The target was a CNP1-like family protein from Paludibacterium.

Target sequence: MHLKLFVTALACGLLAQTTLANPSKAGYKPINNQQYAFEDLGPWKEGDVTVPSYPDKPDWVGFFVPLKTNYQFFVDSKTLSIGQDGVVRFVLRVVSPSGAENVSYEGIRCQSKESRSYAFGDTLGKKWYESTRAIWKRLSGDDTTRERLAEDLCTDDWHVPTDAPQALMLLKKSPWR

Starting binder sequence: MIKIFTIEVEGEKVEATQYKNAIYLNYDDQRFVYDVKPDPIDPLLDPEKNKLIKKELEKYLSQ

The two are predicted to dock like this:
Amino acid sequence: MHLKLFVTALACGLLAQTTLANPSKAGYKPINNQQYAFEDLGPWKEGDVTVPSYPDKPDWVGFFVPLKTNYQFFVDSKTLSIGQDGVVRFVLRVVSPSGAENVSYEGIRCQSKESRSYAFGDTLGKKWYESTRAIWKRLSGDDTTRERLAEDLCTDDWHVPTDAPQALMLLKKSPWR
Amino acid sequence: MIKIFTIEVEGEKVEATQYKNAIYLNYDDQRFVYDVKPDPIDPLLDPEKNKLIKKELEKYLSQ
């Protein structure tokens, strides 16, 4: 009896259950458009990111970073956003006392306490160099600038602000001198 | 005005641009910016690379 090949009868033993055996492995249940989508879809995944145009008329909002140098730190309020993936995204500008500046497009995950740099600005050519290998990095005391910024942009209990206006309000209420 | 020069970082030739009070270069999928002392303006983003690049910039600027 070679019904072990029930691939047919197809097959079955196991094949009698074949299609059923696989669909549940992914932990995903097919849903039609009308069911709740609260079922666990697996770990968090970043959405598609579009780097905005290099800032033309930015609105620089300063924030304070306790460094020994007299650097100035700004976020452009016009590009500040909260993605549907929960990432706070913004243009960051750092200016040295001698007037050297670095402009970058950054993201912060409040709850996981991570940051990512998506692009680095050519401030002379007014264009981006988009990163091809950037990863999410844990916020730590070693990156005082991004840690301080996350403390301002995230809520007191490290949740994502509701929207960009709330994130901006949180940033502005900090003593950013 | 604009000065373009080459330094060597970790055995790789890296092009740098000096304009006014800043030096710019791309290395290792990142952009580094220095004042002309030369100190990095974001020293903690990648402190190991910033240190290596600073050393090479000091050699160039001291000649």

All structures and binding outcomes here came from computational prediction, and none was measured in an experiment.

## Candidate 1: N26K

The swap N26K was predicted to impair binding. In the binder's third strand, N26 had only grazed target Y129, yet with the longer, positively charged lysine no reliable complex emerged. So faint a contact did not explain the loss, and the starting design remained the current lead.

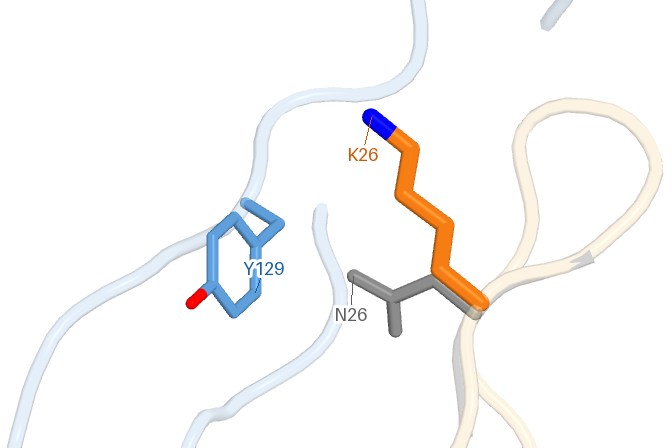
N26K near target Y129, with the old side chain in gray, the new one in orange and the target in blue. These views use one predicted model apiece and draw its polar contacts as dashes; the text counts only contacts that most of the models share.

## Candidate 2: D29S

D29S was computed to be unfavorable. The binder's loop aspartate had packed against target S131, T132 and R133, hydrogen-bonded along that stretch and formed a salt bridge with R133. The serine variant could not be placed with confidence, perhaps because a short, neutral hydroxyl could not sustain a network built around a carboxylate.

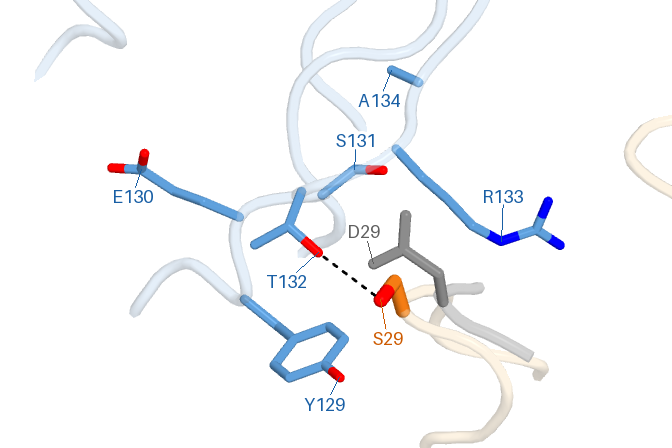
D29S beside the target stretch from Y129 to A134.

## Candidate 3: R31K

With R31K, the modelled interaction got weaker. From the binder's fourth strand, R31 had lain against target F120, D122 and Y129, with a hydrogen bond to the G121 backbone and a salt bridge to D122. Lysine kept the charge but gave no dependable pose, suggesting that arginine's reach and flat guanidinium group mattered too.

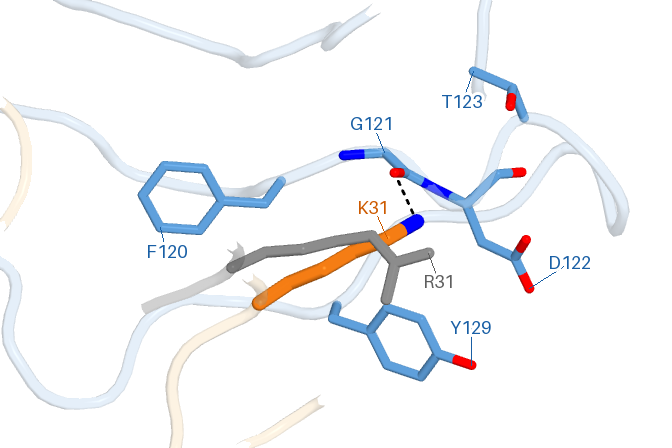
R31K with target F120, G121, D122, T123 and Y129.

## Candidate 4: N26I

N26I was expected to reduce affinity. Replacing the asparagine that brushed target Y129 with a branched hydrophobe left the binding mode uncertain. Since lysine had also fared worse, the small polar amide may have suited this strand position in a way the contacts did not reveal.

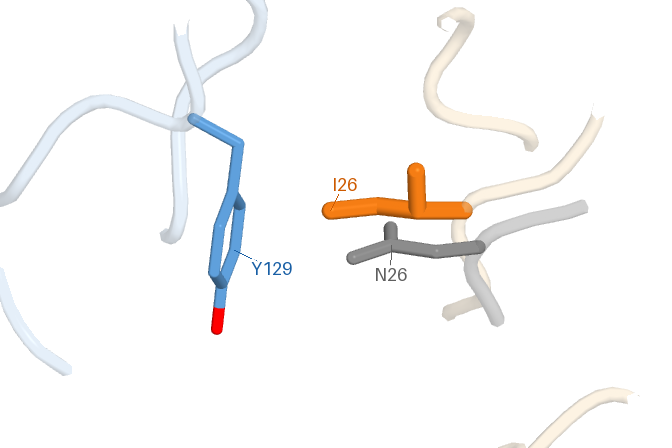
N26I next to target Y129.

## Candidate 5: R31Y

The R31Y candidate was predicted to bind worse, and no convincing pose was found. Tyrosine might in principle have packed against target F120 and Y129, but it could not reproduce arginine's salt bridge to target D122. Aromatic bulk was apparently no substitute.

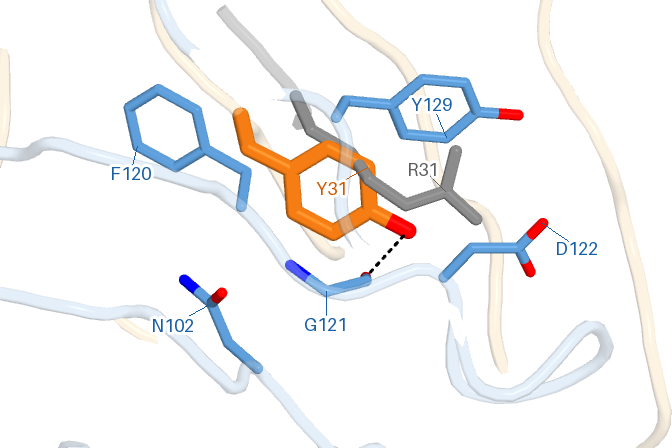
R31Y among target N102, F120, G121, D122 and Y129.

## Candidate 6: I41M

I41M was predicted to improve binding by a large margin. The binder's loop isoleucine had rested on target V94, A100 and N102. Methionine kept those partners and also reached target Y71, V95, S96 and E101. Its longer, unbranched side chain probably followed this surface more closely than isoleucine could. This candidate became the current lead.

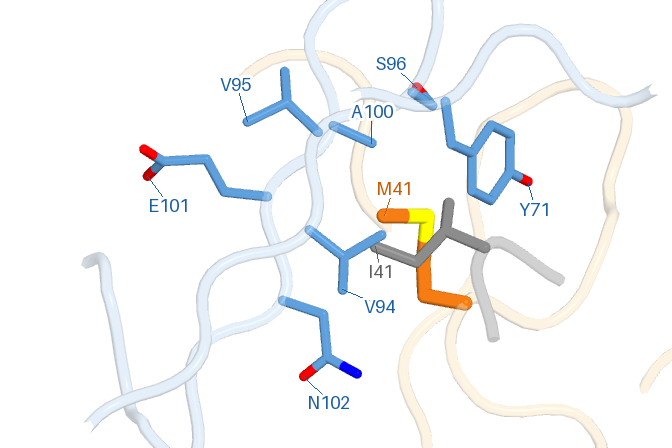
I41M with target Y71, V94 to S96, and A100 to N102.

## Candidate 7: D46Y

D46Y was computed to be strongly unfavorable. Binder D46, in a loop, had made no persistent contact with the target, but the tyrosine variant had no trustworthy pose. No lost contact accounted for this, although the aspartate may have helped through overall charge or loop shape.

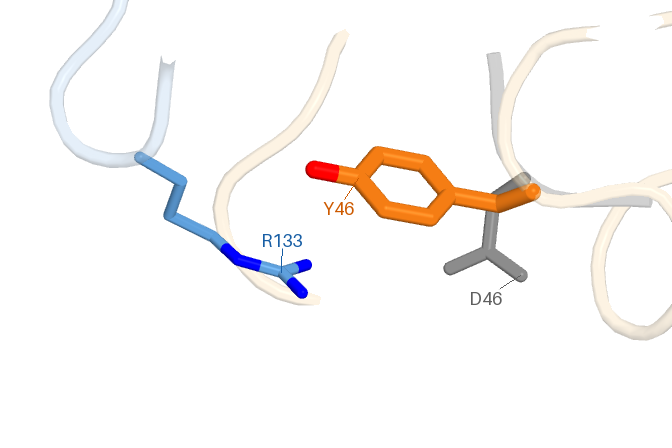
D46Y laid onto the earlier design's pose, with target R133.

## Candidate 8: V33A

V33A was expected to enhance affinity. Valine in the binder's fourth strand had packed against target N102, whereas alanine hydrogen-bonded to that residue through its own backbone. The pose shifted, and binder D29 gained packing on target T132, binder D39 a hydrogen bond to target Y71, and binder M41 contact with target F73. Less bulk plausibly let the strand settle closer. The current lead now carried I41M and V33A.

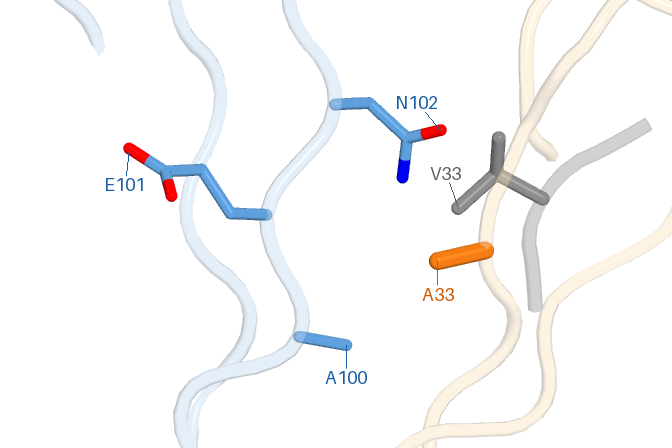
V33A opposite target A100, E101 and N102.

## Candidate 9: Q30E

Q30E left predicted binding essentially unchanged. Glutamine and glutamate, similar in shape, both lay against target F120 from the binder's fourth strand. Elsewhere, binder D39 and M41 gave up their hold on the target's Y71 and F73 patch while binder D42 and P43 took it up. These exchanges may have balanced out, and the swap was not kept.

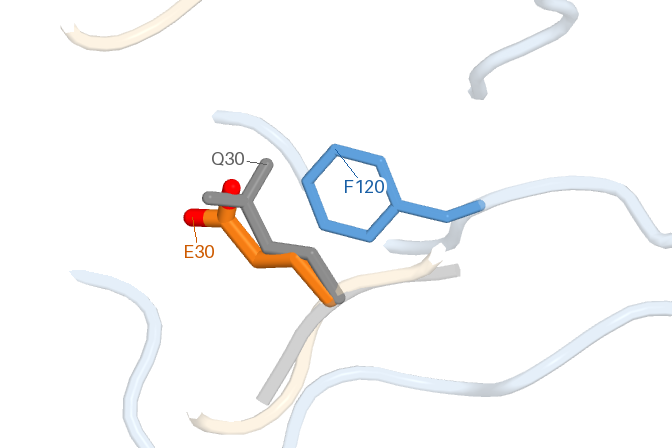
Q30E against target F120.

## Candidate 10: A33G

The modelled interaction got stronger with A33G. Glycine preserved the backbone hydrogen bond to target N102. Binder Y24 gained a hydrogen bond to the target's E101 backbone, and binder D42 and P43 packed against target Y71. In exchange, binder N21 and D35 lost some contact around target S96 and S98.

The progression from valine to alanine to glycine suggested that close backbone approach was worth more here than side-chain packing. The current lead now held I41M and V33G relative to the start.

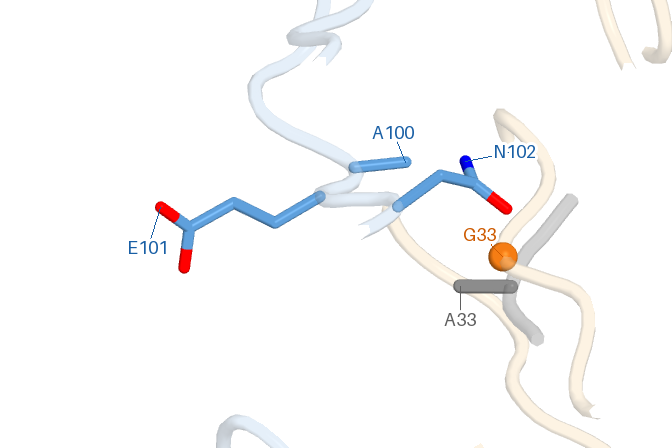
A33G opposite target A100, E101 and N102.

## Candidate 11: D35E

D35E was predicted to impair binding severely. The aspartate, in the binder's fourth strand, had hydrogen-bonded to target S96 and leaned on S98. Glutamate offered the same charge on a longer arm, yet no credible complex was obtained. The extra methylene probably carried the carboxylate beyond the spot where it fitted.

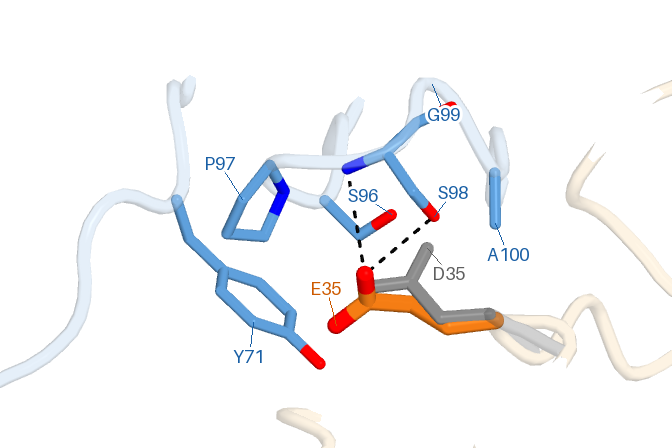
D35E with target Y71 and S96 to A100.

## Candidate 12: D28Y

D28Y was expected to reduce affinity sharply. The binder's loop aspartate had held target R133 through both a backbone hydrogen bond and a salt bridge. With tyrosine, the model found no secure placement. Removing arginine's charge partner was a likely cause, though the bulky ring may also have disturbed the loop.

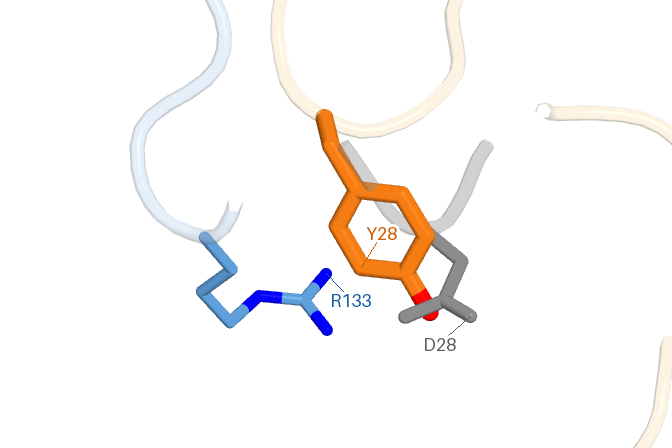
D28Y overlaid on the earlier design's pose, with target R133.

## Candidate 13: N21H

N21H was computed to be about neutral. In the current lead, this binder loop position only skimmed target S98, and histidine did the same. It seemed to lie at the rim of the interface, where either polar residue would do. Asparagine was retained.

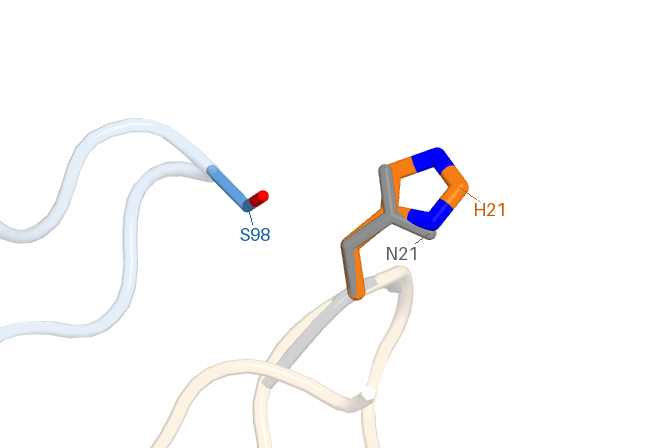
N21H near target S98.

## Candidate 14: R31K

R31K, this time made in the current lead with M41 and G33, was predicted to bind much worse. Arginine had packed on target D122 and Y129 and formed a salt bridge with D122. Lysine touched both, plus target F120 and G121, but the salt bridge disappeared, as did binder N26's packing on target Y129. Broader contact apparently could not compensate for a well-positioned charge pair.

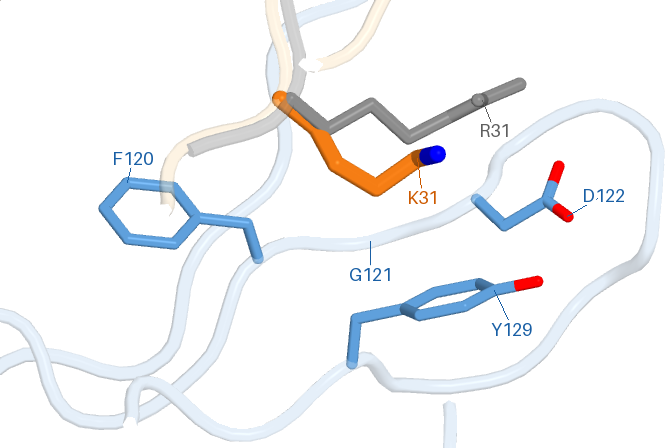
R31K with target F120, G121, D122 and Y129.

## Candidate 15: L44F

L44F was computed to be unfavorable. The binder's loop leucine had packed against target N102, while phenylalanine made only glancing contact. The rigid ring, although larger, may have been unable to fit where leucine sat.

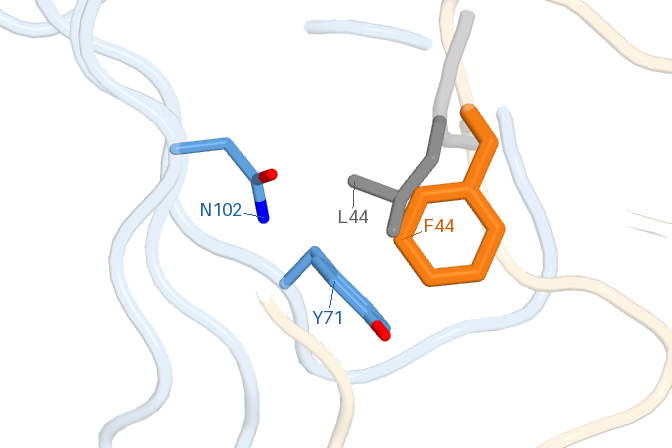
L44F near target Y71 and N102.

## Candidate 16: D39G

With D39G, the modelled interaction weakened. Aspartate in this binder loop had lightly touched target T69 and Y71, and glycine kept no lasting contact. The backbones of binder P40 and M41 gained hydrogen bonds to target Y71, and binder N21 packed on target S98 again. However, binder D42 and P43 lost their packing on Y71, and binder Y24 came away from target L124. Glycine's flexibility may have let the loop rearrange at a net cost.

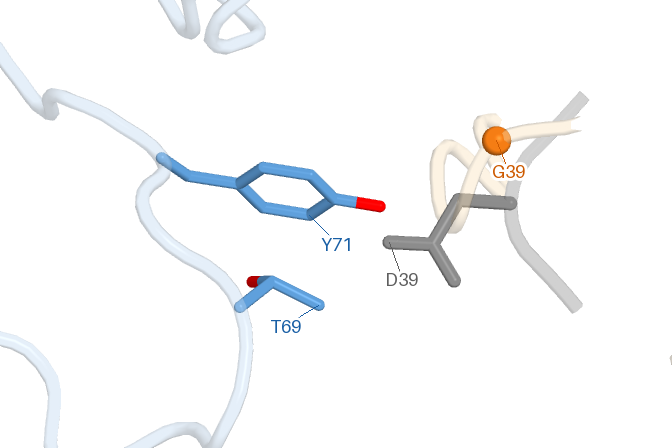
D39G near target T69 and Y71.

## Candidate 17: L44V

L44V was predicted to impair binding. The shorter valine lost leucine's packing on target N102 and found no other regular partner. Together with phenylalanine, this suggested that the position needed leucine's particular length and shape, beyond mere hydrophobicity.

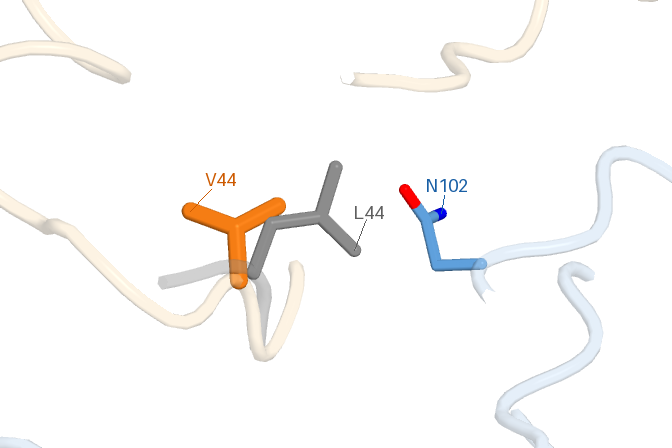
L44V near target N102.

## Candidate 18: R31M

R31M was expected to lower affinity. Methionine packed on target D122 and Y129, as arginine had, and added F120, but could form no salt bridge. Binder Y24 gained contact with target T123, while binder N26 lost its packing on target Y129 and binder D29 its packing on target R133. As with lysine and tyrosine, the likeliest reason was the absence of arginine's pairing with D122.

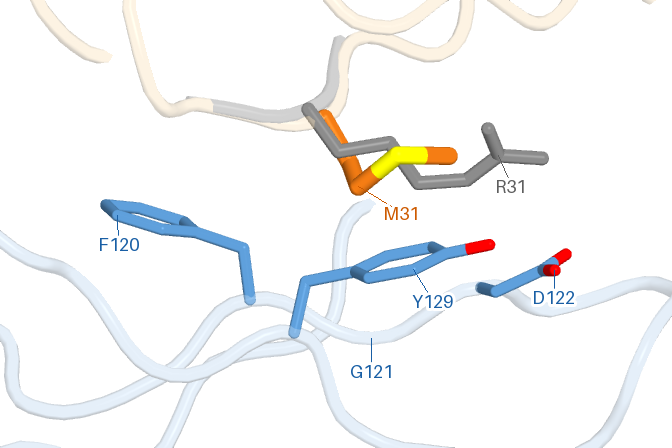
R31M with target F120, G121, D122 and Y129.

## What the predictions favored

The best design overall was candidate 10, carrying I41M and V33G. It had a confidently modelled interface and was predicted to bind far better than the starting design.

Final binder sequence: MIKIFTIEVEGEKVEATQYKNAIYLNYDDQRFGYDVKPDPMDPLLDPEKNKLIKKELEKYLSQ

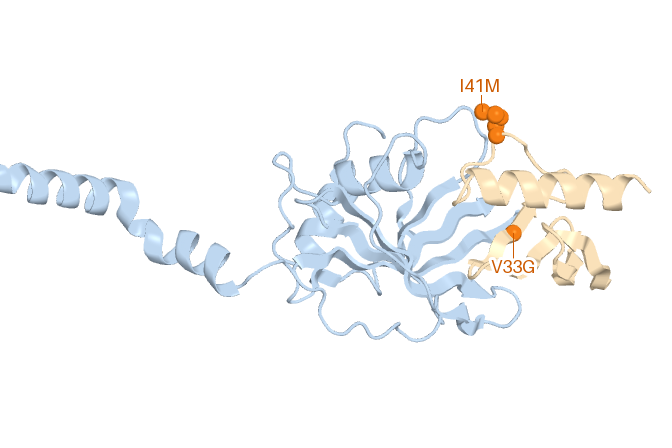
The whole final complex, with the target in pale blue, the binder in pale orange and the side chains that differ from the start as orange spheres.

The predictions favored a polar core of binder D28 and D29 against the target's S131 to R133 loop, R31 paired with target D122, and the short carboxylate of D35 at target S96. At binder position 33 they favored glycine, whose backbone bonded to target N102, with leucine at 44 packing on the same residue. Methionine was preferred to isoleucine at 41, although it was no longer among the steady contacts in the final pose.

Around this core, binder Y19 and Y24 covered target L124, Y24 also bonded to the target's E101 backbone, and binder A22 met target A100. Binder P43 packed on target L67, Y71 and F73, and binder L45 on target F120 and R146. These positions were not varied, so their side-chain needs remained untested. Binder positions 21 and 30 tolerated the polar swaps tried.

The predictions argued against removing the charges at binder positions 28, 29 and 31, adding bulk at 33, or resizing L44. Keeping the charge was not enough in R31K or D35E, and even N26, D39 and D46, with modest or no target contact, were best left as they were.